The target is a stress responsive alpha/beta barrel protein from Lachnospiraceae.

Target sequence: MVKHIVLWKFQEQLDPQQRKEAGEKMREILEPLKEVIPGVISLRIETDSLDGSNRDVMLFGEYESEEALNNYAVHPAHVEAGKYVRSVTCERACFDYQVREG

Starting minibinder sequence: SSFILKGIPVSLNIILYKGNLYIAMILKEKRKIYYISAELKEGQSEEDLAKRMMPVMMELFEAGPEGFEEVAEKYAEEFGAELFDIDDLN

Backbone model:
């Protein structure tokens, strides 16, 4: 099992209401991809960051394998969703790792 | 599937989705994805579409990663071609 964590800031020009709407829209377009893309175990968007956070929104994904993560990354449904995400986010950080068995 | 092409690790992904065939080559060391697509034309099977894409695949393998953009440009009138940075993905 592979895990995929992405963190972003919302773009500076978005006011608080626009940031709330953007987070909800990201959830609506990204979370359902689990039902469309084979090999995705779970996909979650988190938007209610605590004050210590230096990012505004997180995607957390779980995939059957690194091959499944690669397939997700290039899947046309995911690529299409990314157009909106890039229009509202910046300062992307990403961490992918293999879950240890045991 | 993953393999070495002219010294560079490549992951090849082939996806059929909503009547289109997508071929993506992921180059993790270069942080790039080369993405080529073709629409299934009326009256064509998935096998027919794969045969249309075969010359493109052969040229990509012969050119190797350093030639991917040039091959994609050659076929741009018939096929969609895009380059992505891995760092722009969700």
């Amino acid at each position: 099992m592979v895990k995929h964590i992405v963190l972003w800031k919302f773009q500076e020009q978005l006011d608080p209401q626009q940031r709330k709407e953007a987070g909800e829209k990201m959830r609506e377009i990204l979370e359902p991809l689990k039902e469309v893309i084979p090999g995705v175990i779970s996909l979650r968007i988190e938007t209610d960051s605590l004050d210590g956070s230096n990012r505004d929104v997180m995607l957390f994904g779980e995939y059957e394998s690194e091959e499944a993560l690669n397939n997700y990354a290039v899947h046309p449904a995911h690529v299409e969703a990314g157009k909106y995400v890039r229009s509202v986010t910046c300062e992307r950080a990403c961490f992918d790792y293999q879950v240890r068995e045991g | 599937s993953s393999f070495i092409l002219k010294g560079i690790p490549v992951s090849l992904n082939i996806i059929l989705y909503k009547g289109n065939l997508y071929i993506a080559m992921i180059l993790k060391e270069k942080r790039k994805i080369y993405y080529i697509s073709a629409e299934l034309k009326e009256g064509q099977s998935e096998e027919d579409l794969a045969k249309r894409m075969m010359p493109v695949m052969m040229e990509l393998f012969e050119a190797g990663p350093e030639g991917f953009e040039e091959v994609a440009e050659k076929y741009a009138e018939e096929f969609g071609a895009e380059l992505f940075d891995i760092d722009d993905l969700n």

All structures and outcomes described here are computational predictions, and none comes from an experiment.

## Trial 1: S11N

The binder's Ser11, on strand 2, only grazes the target's Asn70. With S11N, the design ranks about the same, and the starting sequence remains the incumbent. Asn11 is just as marginal a neighbor of Asn70, so exchanging these short polar side chains probably changes little at the interface.

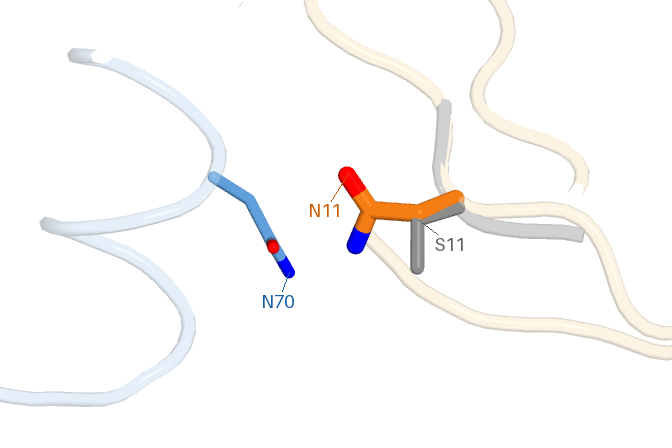
S11N beside target Asn70, with the old side chain in gray, the new one in orange and the target in blue. Here and below, any dashes link polar atoms that lie close in one sampled model; the text follows the consensus of the predictions, so the two can differ.

## Trial 2: K28R

K28R replaces a binder loop lysine that forms a salt bridge with target Glu66 and a hydrogen bond with target Asn70. The swap is predicted to be harmless but brings no gain and is not kept. Arg28 retains the hydrogen bond without the salt bridge, suggesting that this particular charge pair contributes little.

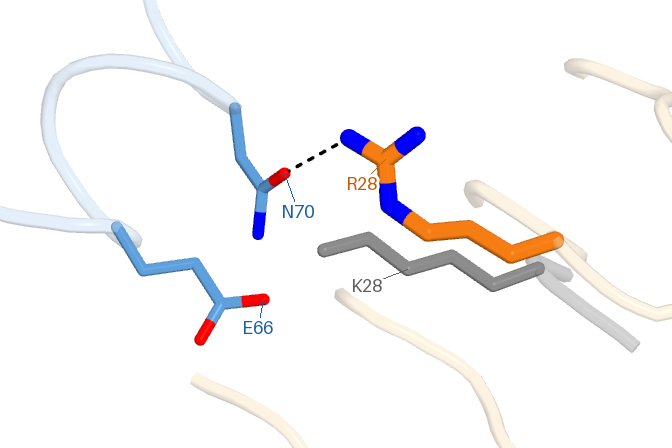
K28R with target Glu66 and Asn70.

## Trial 3: I86A

Ile86, in the binder's C-terminal tail, makes only glancing contact with target Arg92. Trimmed by I86A, the design ranks worse, and the incumbent stays.

Ala86 still brushes Arg92. Binder Asp87 gains a salt bridge to that arginine, while binder Asn90 loses a hydrogen bond to the backbone of target His78. That bond also disappears in trial 2 without penalty, so the contacts do not readily explain the drop.

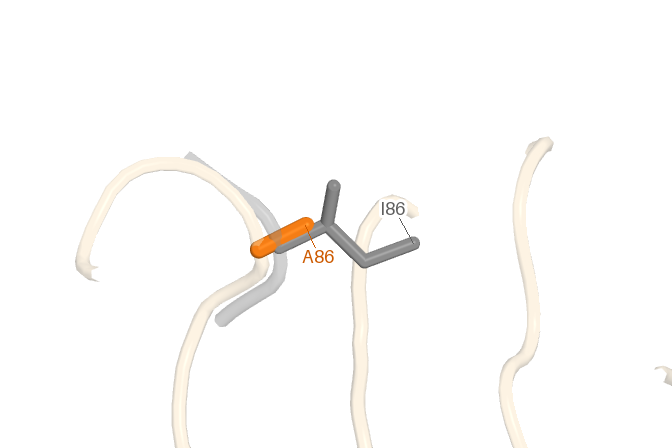
I86A, with no target residue near enough to be drawn.

## Trial 4: I15L, Y22F and I26V

I15L, Y22F and I26V alter the binder's sheet. Ile15 lies against target Val74, His75 and Pro76, Tyr22 against target Pro76, and Ile26 against target Asn70 and Val74. Predicted affinity is essentially unchanged, and none of the swaps is carried forward.

Leu15 and Phe22 both touch Pro76, while Val26 scarcely reaches Val74. New contacts elsewhere, including a salt bridge from binder Glu82 to target Lys83, may offset the thinner packing.

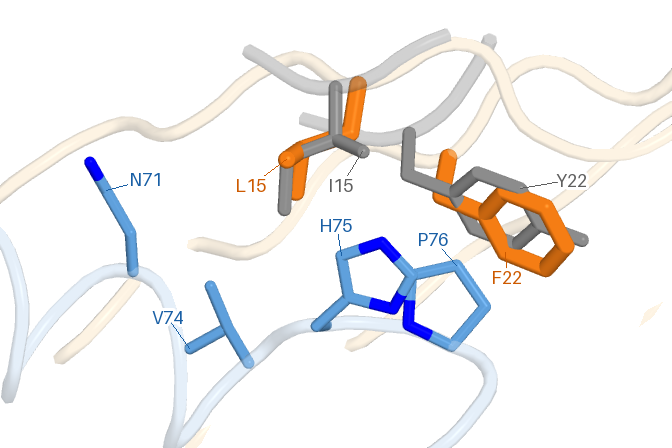
I15L and Y22F with target Asn71, Val74, His75 and Pro76.

## Trial 5: I15L, I86Q and L89E

This trial combines I15L, over target Val74 to Pro76, with I86Q and L89E in the tail. Binder Ile86 skims target Arg92, while Leu89 rests against target Ala73 and His78 and makes a backbone hydrogen bond to Arg92. Predicted affinity falls sharply, so the incumbent holds.

Leu15 loses Val74, Gln86 adds a backbone hydrogen bond to Arg92, and Glu89 keeps the leucine's partners. Partly burying a carboxylate where a hydrocarbon used to sit is a plausible cost, although no swap is isolated here.

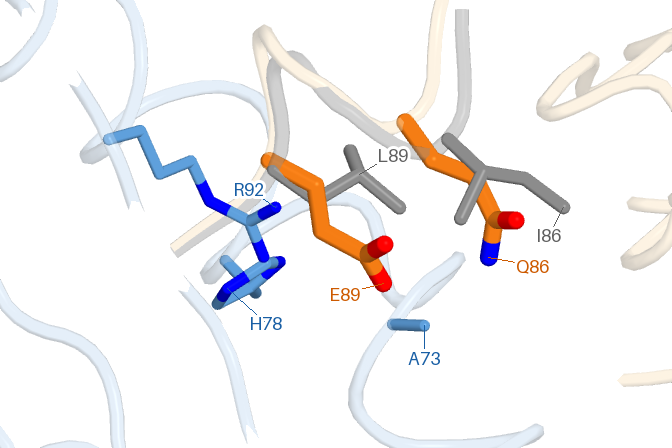
L89E and I86Q with target Ala73, His78 and Arg92.

## Trial 6: S11R, Y35R and Q44E

The swaps are S11R, Y35R and Q44E. Binder Ser11 lightly touches target Asn70, and Gln44, in a loop, has no lasting target contact. Tyr35, on strand 4, leans on target Val74 and hydrogen bonds to its backbone. The design ranks better and becomes the incumbent with all three swaps.

Arg11 reaches target Glu66 to form a salt bridge. Arg35 preserves the bond to Val74 and lies against target Pro76, while Glu44 still has no steady partner. The arginines seem the likelier contributors, since their long side chains offer both packing surface and polar tips, but the credit cannot be divided.

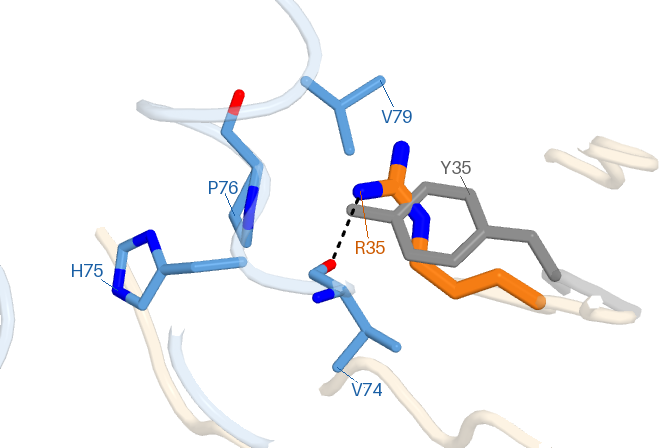
Y35R with target Val74, His75, Pro76 and Val79.

## Trial 7: N13Y

In the incumbent, Asn13 on binder strand 2 rests against target Asn70. N13Y is predicted to strengthen binding and is carried forward.

Tyr13 spreads across Glu67, Asn70, Asn71 and Val74 of the target helix, hydrogen bonding to Glu67 and Asn70. Binder Arg35 also picks up target Val79. Tyrosine probably suits this mixed surface because its ring covers nonpolar atoms while its hydroxyl can engage polar ones.

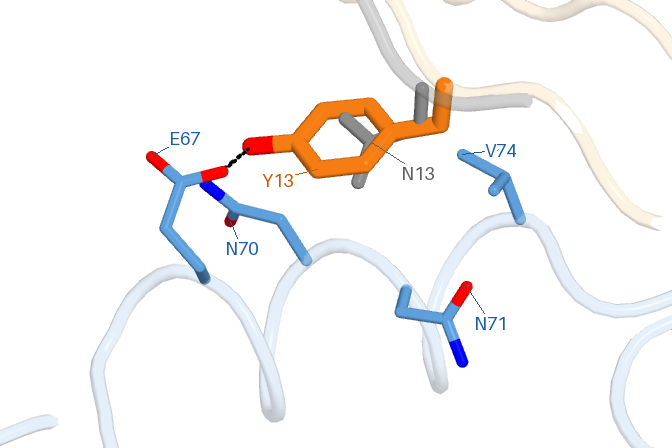
N13Y with target Glu67, Asn70, Asn71 and Val74.

## Trial 8: Y22L

Y22L removes the aromatic ring that binder strand 3 sets against target Pro76. The design ranks far worse, and Tyr22 stays.

Leu22 still touches Pro76, so the identity of the partner does not explain the loss. Shape may, since flat aromatic faces stack well on proline rings. That would also fit the tolerance of phenylalanine among the swaps of trial 4.

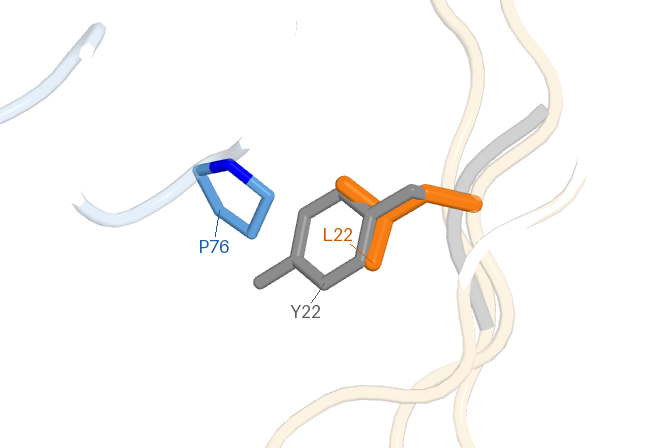
Y22L with target Pro76.

## Trial 9: I15V, Y17W and I26V

I15V and I26V shorten binder isoleucines that both contact target Val74. Y17W enlarges a strand 2 residue that covers target Val36, His75, Pro76 and Ala77. Together they are predicted to destabilize the complex greatly, and all are dropped.

Trp17 keeps the tyrosine's partners, but Val15 loses Val74, Val26 hardly reaches it, and binder Arg35 leaves Pro76. Trial 4 tolerates similar loosening around Val74, so the bulky tryptophan or the valine at 15 may be responsible, though neither is tested alone.

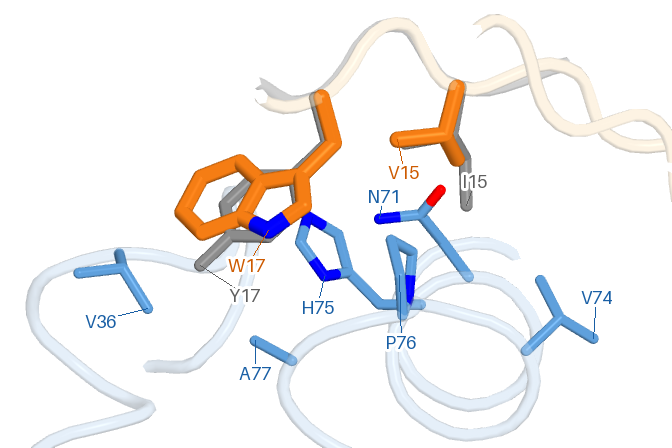
Y17W and I15V with target Val36, Asn71, Val74, His75, Pro76 and Ala77.

## Trial 10: A24M

The methyl group of Ala24, on binder strand 3, meets target Val74. A24M is predicted to be very harmful and is discarded. The binder can no longer be placed reliably on the target, so there are no new contacts to interpret. Methionine may simply be too large for a spot where sheet and helix approach closely.

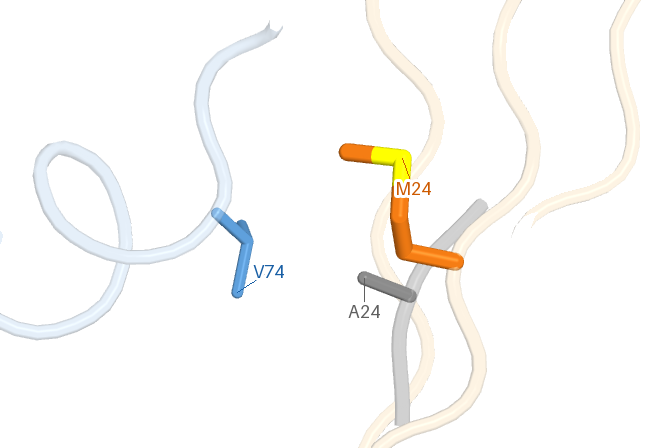
A24M with target Val74.

## Trial 11: F84L

Phe84, on binder strand 5, contacts target Val79. With F84L, predicted affinity rises, and this design becomes the incumbent. Leu84 touches the same valine, so the contacts offer no direct explanation. A smaller, aliphatic side chain may fit more comfortably while keeping the patch hydrophobic.

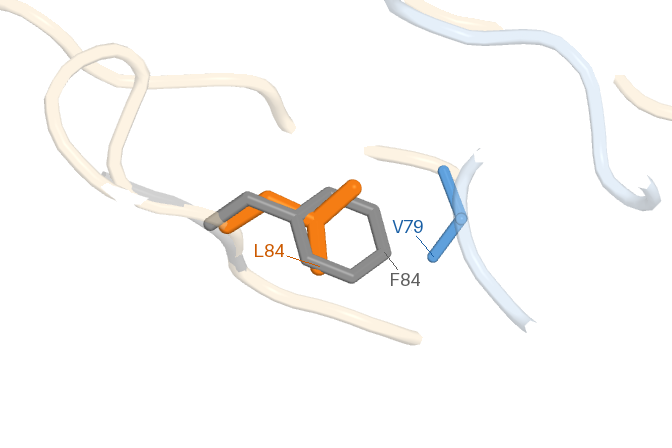
F84L with target Val79.

## Trial 12: A24F

A24F puts a ring where the binder's alanine meets target Val74. Predicted affinity falls steeply, leaving the incumbent in place.

Phe24 touches both Val74 and target Pro76, but its neighbors suffer. Binder Arg35 loses its hydrogen bond to Val74 and its contact with Pro76, and binder Ile26 leaves target Asn70. The ring appears to gain its own contact by disrupting the surrounding fit.

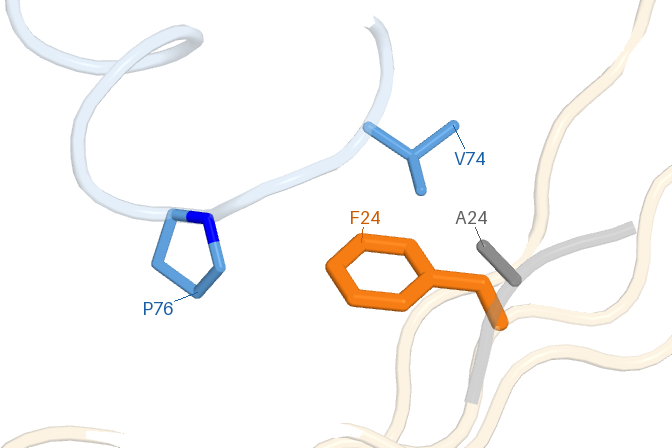
A24F with target Val74 and Pro76.

## Trial 13: Y13R, R35Y and L89F

Y13R replaces the binder tyrosine spanning target Glu67, Asn70, Asn71 and Val74. R35Y restores the starting residue where arginine engages target Val74, Pro76 and Val79, and L89F enlarges the tail residue beside target Ala73 and His78. The combination ranks worse and is not kept.

Arg13 touches Asn70 and Val74 and hydrogen bonds to Asn71, but lacks the tyrosine's bonds to Glu67 and Asn70. Tyr35 holds Val74 and Val79, and Phe89 keeps the leucine's partners. Binder Arg11 loses a salt bridge it has by now formed with Glu67. Poorer coverage of this helix is a likely cause, though the swaps cannot be separated.

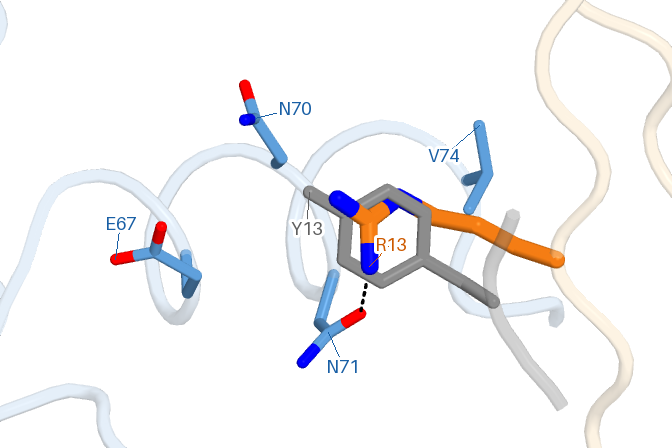
Y13R with target Glu67, Asn70, Asn71 and Val74.

## Trial 14: L84K

L84K introduces a positive charge where the binder's leucine sits against target Val79. It is predicted to weaken binding severely, so Leu84 stays.

Lys84 gives up Val79 and lies near the similarly charged target Arg86. Hydrogen bonds from binder Arg35 to target Val74 and from binder Asp87 to target Arg92 also disappear. Lost hydrophobic contact and charge repulsion probably act together.

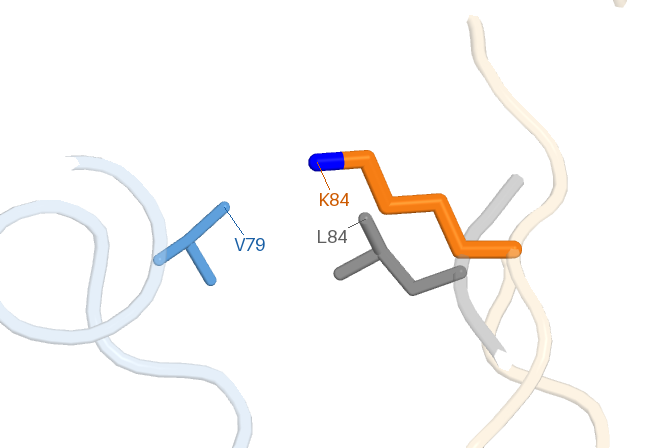
L84K with target Val79.

## Trial 15: Y17V, A24M and N90V

Y17V changes the binder ring over target Val36 and His75 to Ala77, A24M the alanine facing target Val74, and N90V the C-terminal residue. Binder Asn90 nestles among target Trp8, Leu30, His78 and Val85. Its backbone hydrogen bonds to target His4, Tyr72 and His78, and its side chain also bonds to His78.

The design ranks far worse, and the incumbent is unchanged. No trustworthy binding arrangement emerges. Because A24M alone has the same effect, the trial says little about the other two swaps.

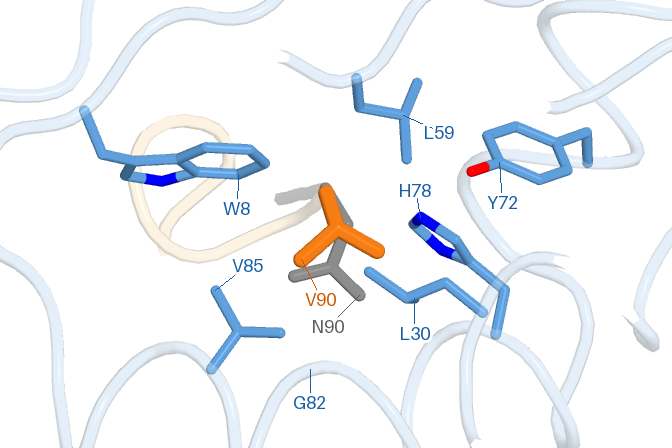
N90V with target Trp8, Leu30, Leu59, Tyr72, His78, Gly82 and Val85.

## Trial 16: A24V

A24V gives the binder's alanine opposite target Val74 a short, branched replacement. The swap is predicted to destabilize the complex strongly and is rejected.

Val24 touches Val74, but binder Ile15 and Ile33 no longer do, and binder Ile26 loses target Asn70. Even modest extra bulk seems to prop the surfaces apart, consistent with the methionine and phenylalanine results.

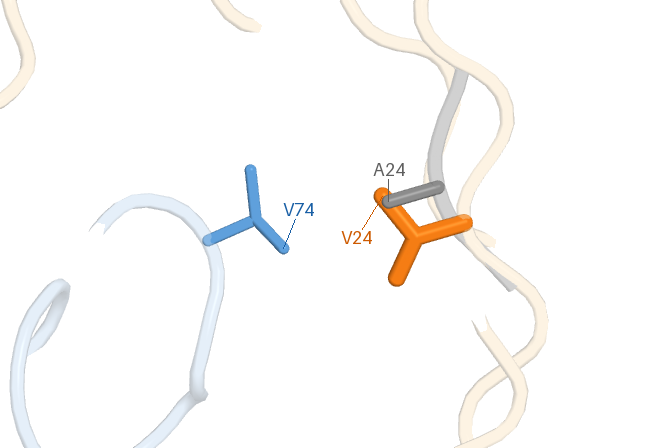
A24V with target Val74.

## Trial 17: K28R

K28R returns in a setting where binder Lys28 only brushes target Glu66 and Asn70. Predicted affinity holds about level, and the incumbent keeps its lysine. Arg28 gains a hydrogen bond to Asn70, which may be worth little at a loop where water can compete for both partners.

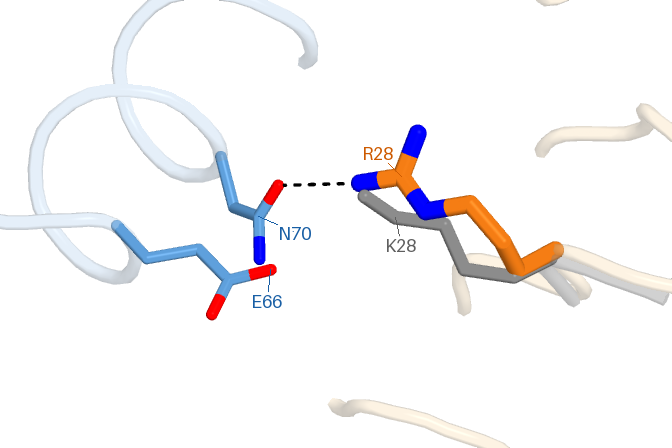
K28R beside target Glu66 and Asn70.

## What the target wants

The best design is the incumbent from trial 11. It carries S11R, N13Y, Y35R, Q44E and F84L, ranks far better than the start, and has a confidently predicted interface.

Final sequence: SSFILKGIPVRLYIILYKGNLYIAMILKEKRKIYRISAELKEGESEEDLAKRMMPVMMELFEAGPEGFEEVAEKYAEEFGAELLDIDDLN

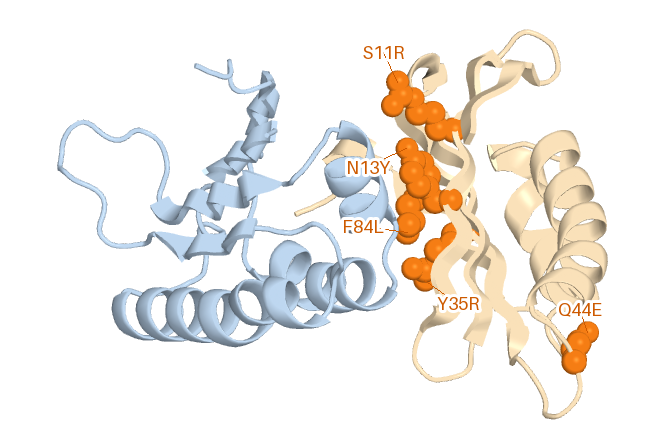
The final complex, with the target in pale blue, the binder in pale orange and side chains that differ from the start as orange spheres.

The predictions favor a binder sheet that fits closely around target Val74 and Pro76. Binder position 24 is best left as alanine, since every larger residue tried there is heavily penalized. The binder's Ile15, Ile26 and Ile33 surround Val74, while its Tyr17 and Tyr22 cover Pro76, with position 22 apparently needing an aromatic ring. Against target Val79, binder position 84 favors leucine over phenylalanine.

Along the polar stretch from target Glu66 to Asn71, tyrosine at binder position 13 has the clearest support. Binder Arg11 pairs with target Glu66 and Glu67, and binder Arg35 bonds to the Val74 backbone, although their predicted benefit appears only in a combined trial. The binder's tail provides another anchor, with Leu89 against target Ala73 and His78 and Asn90 tucked beside target Trp8, but neither position is varied alone.

The predictions argue most clearly against added bulk at binder position 24, leucine at 22 and lysine at 84. They also disfavor trimming position 86 to alanine and, less certainly, placing an acid at 89.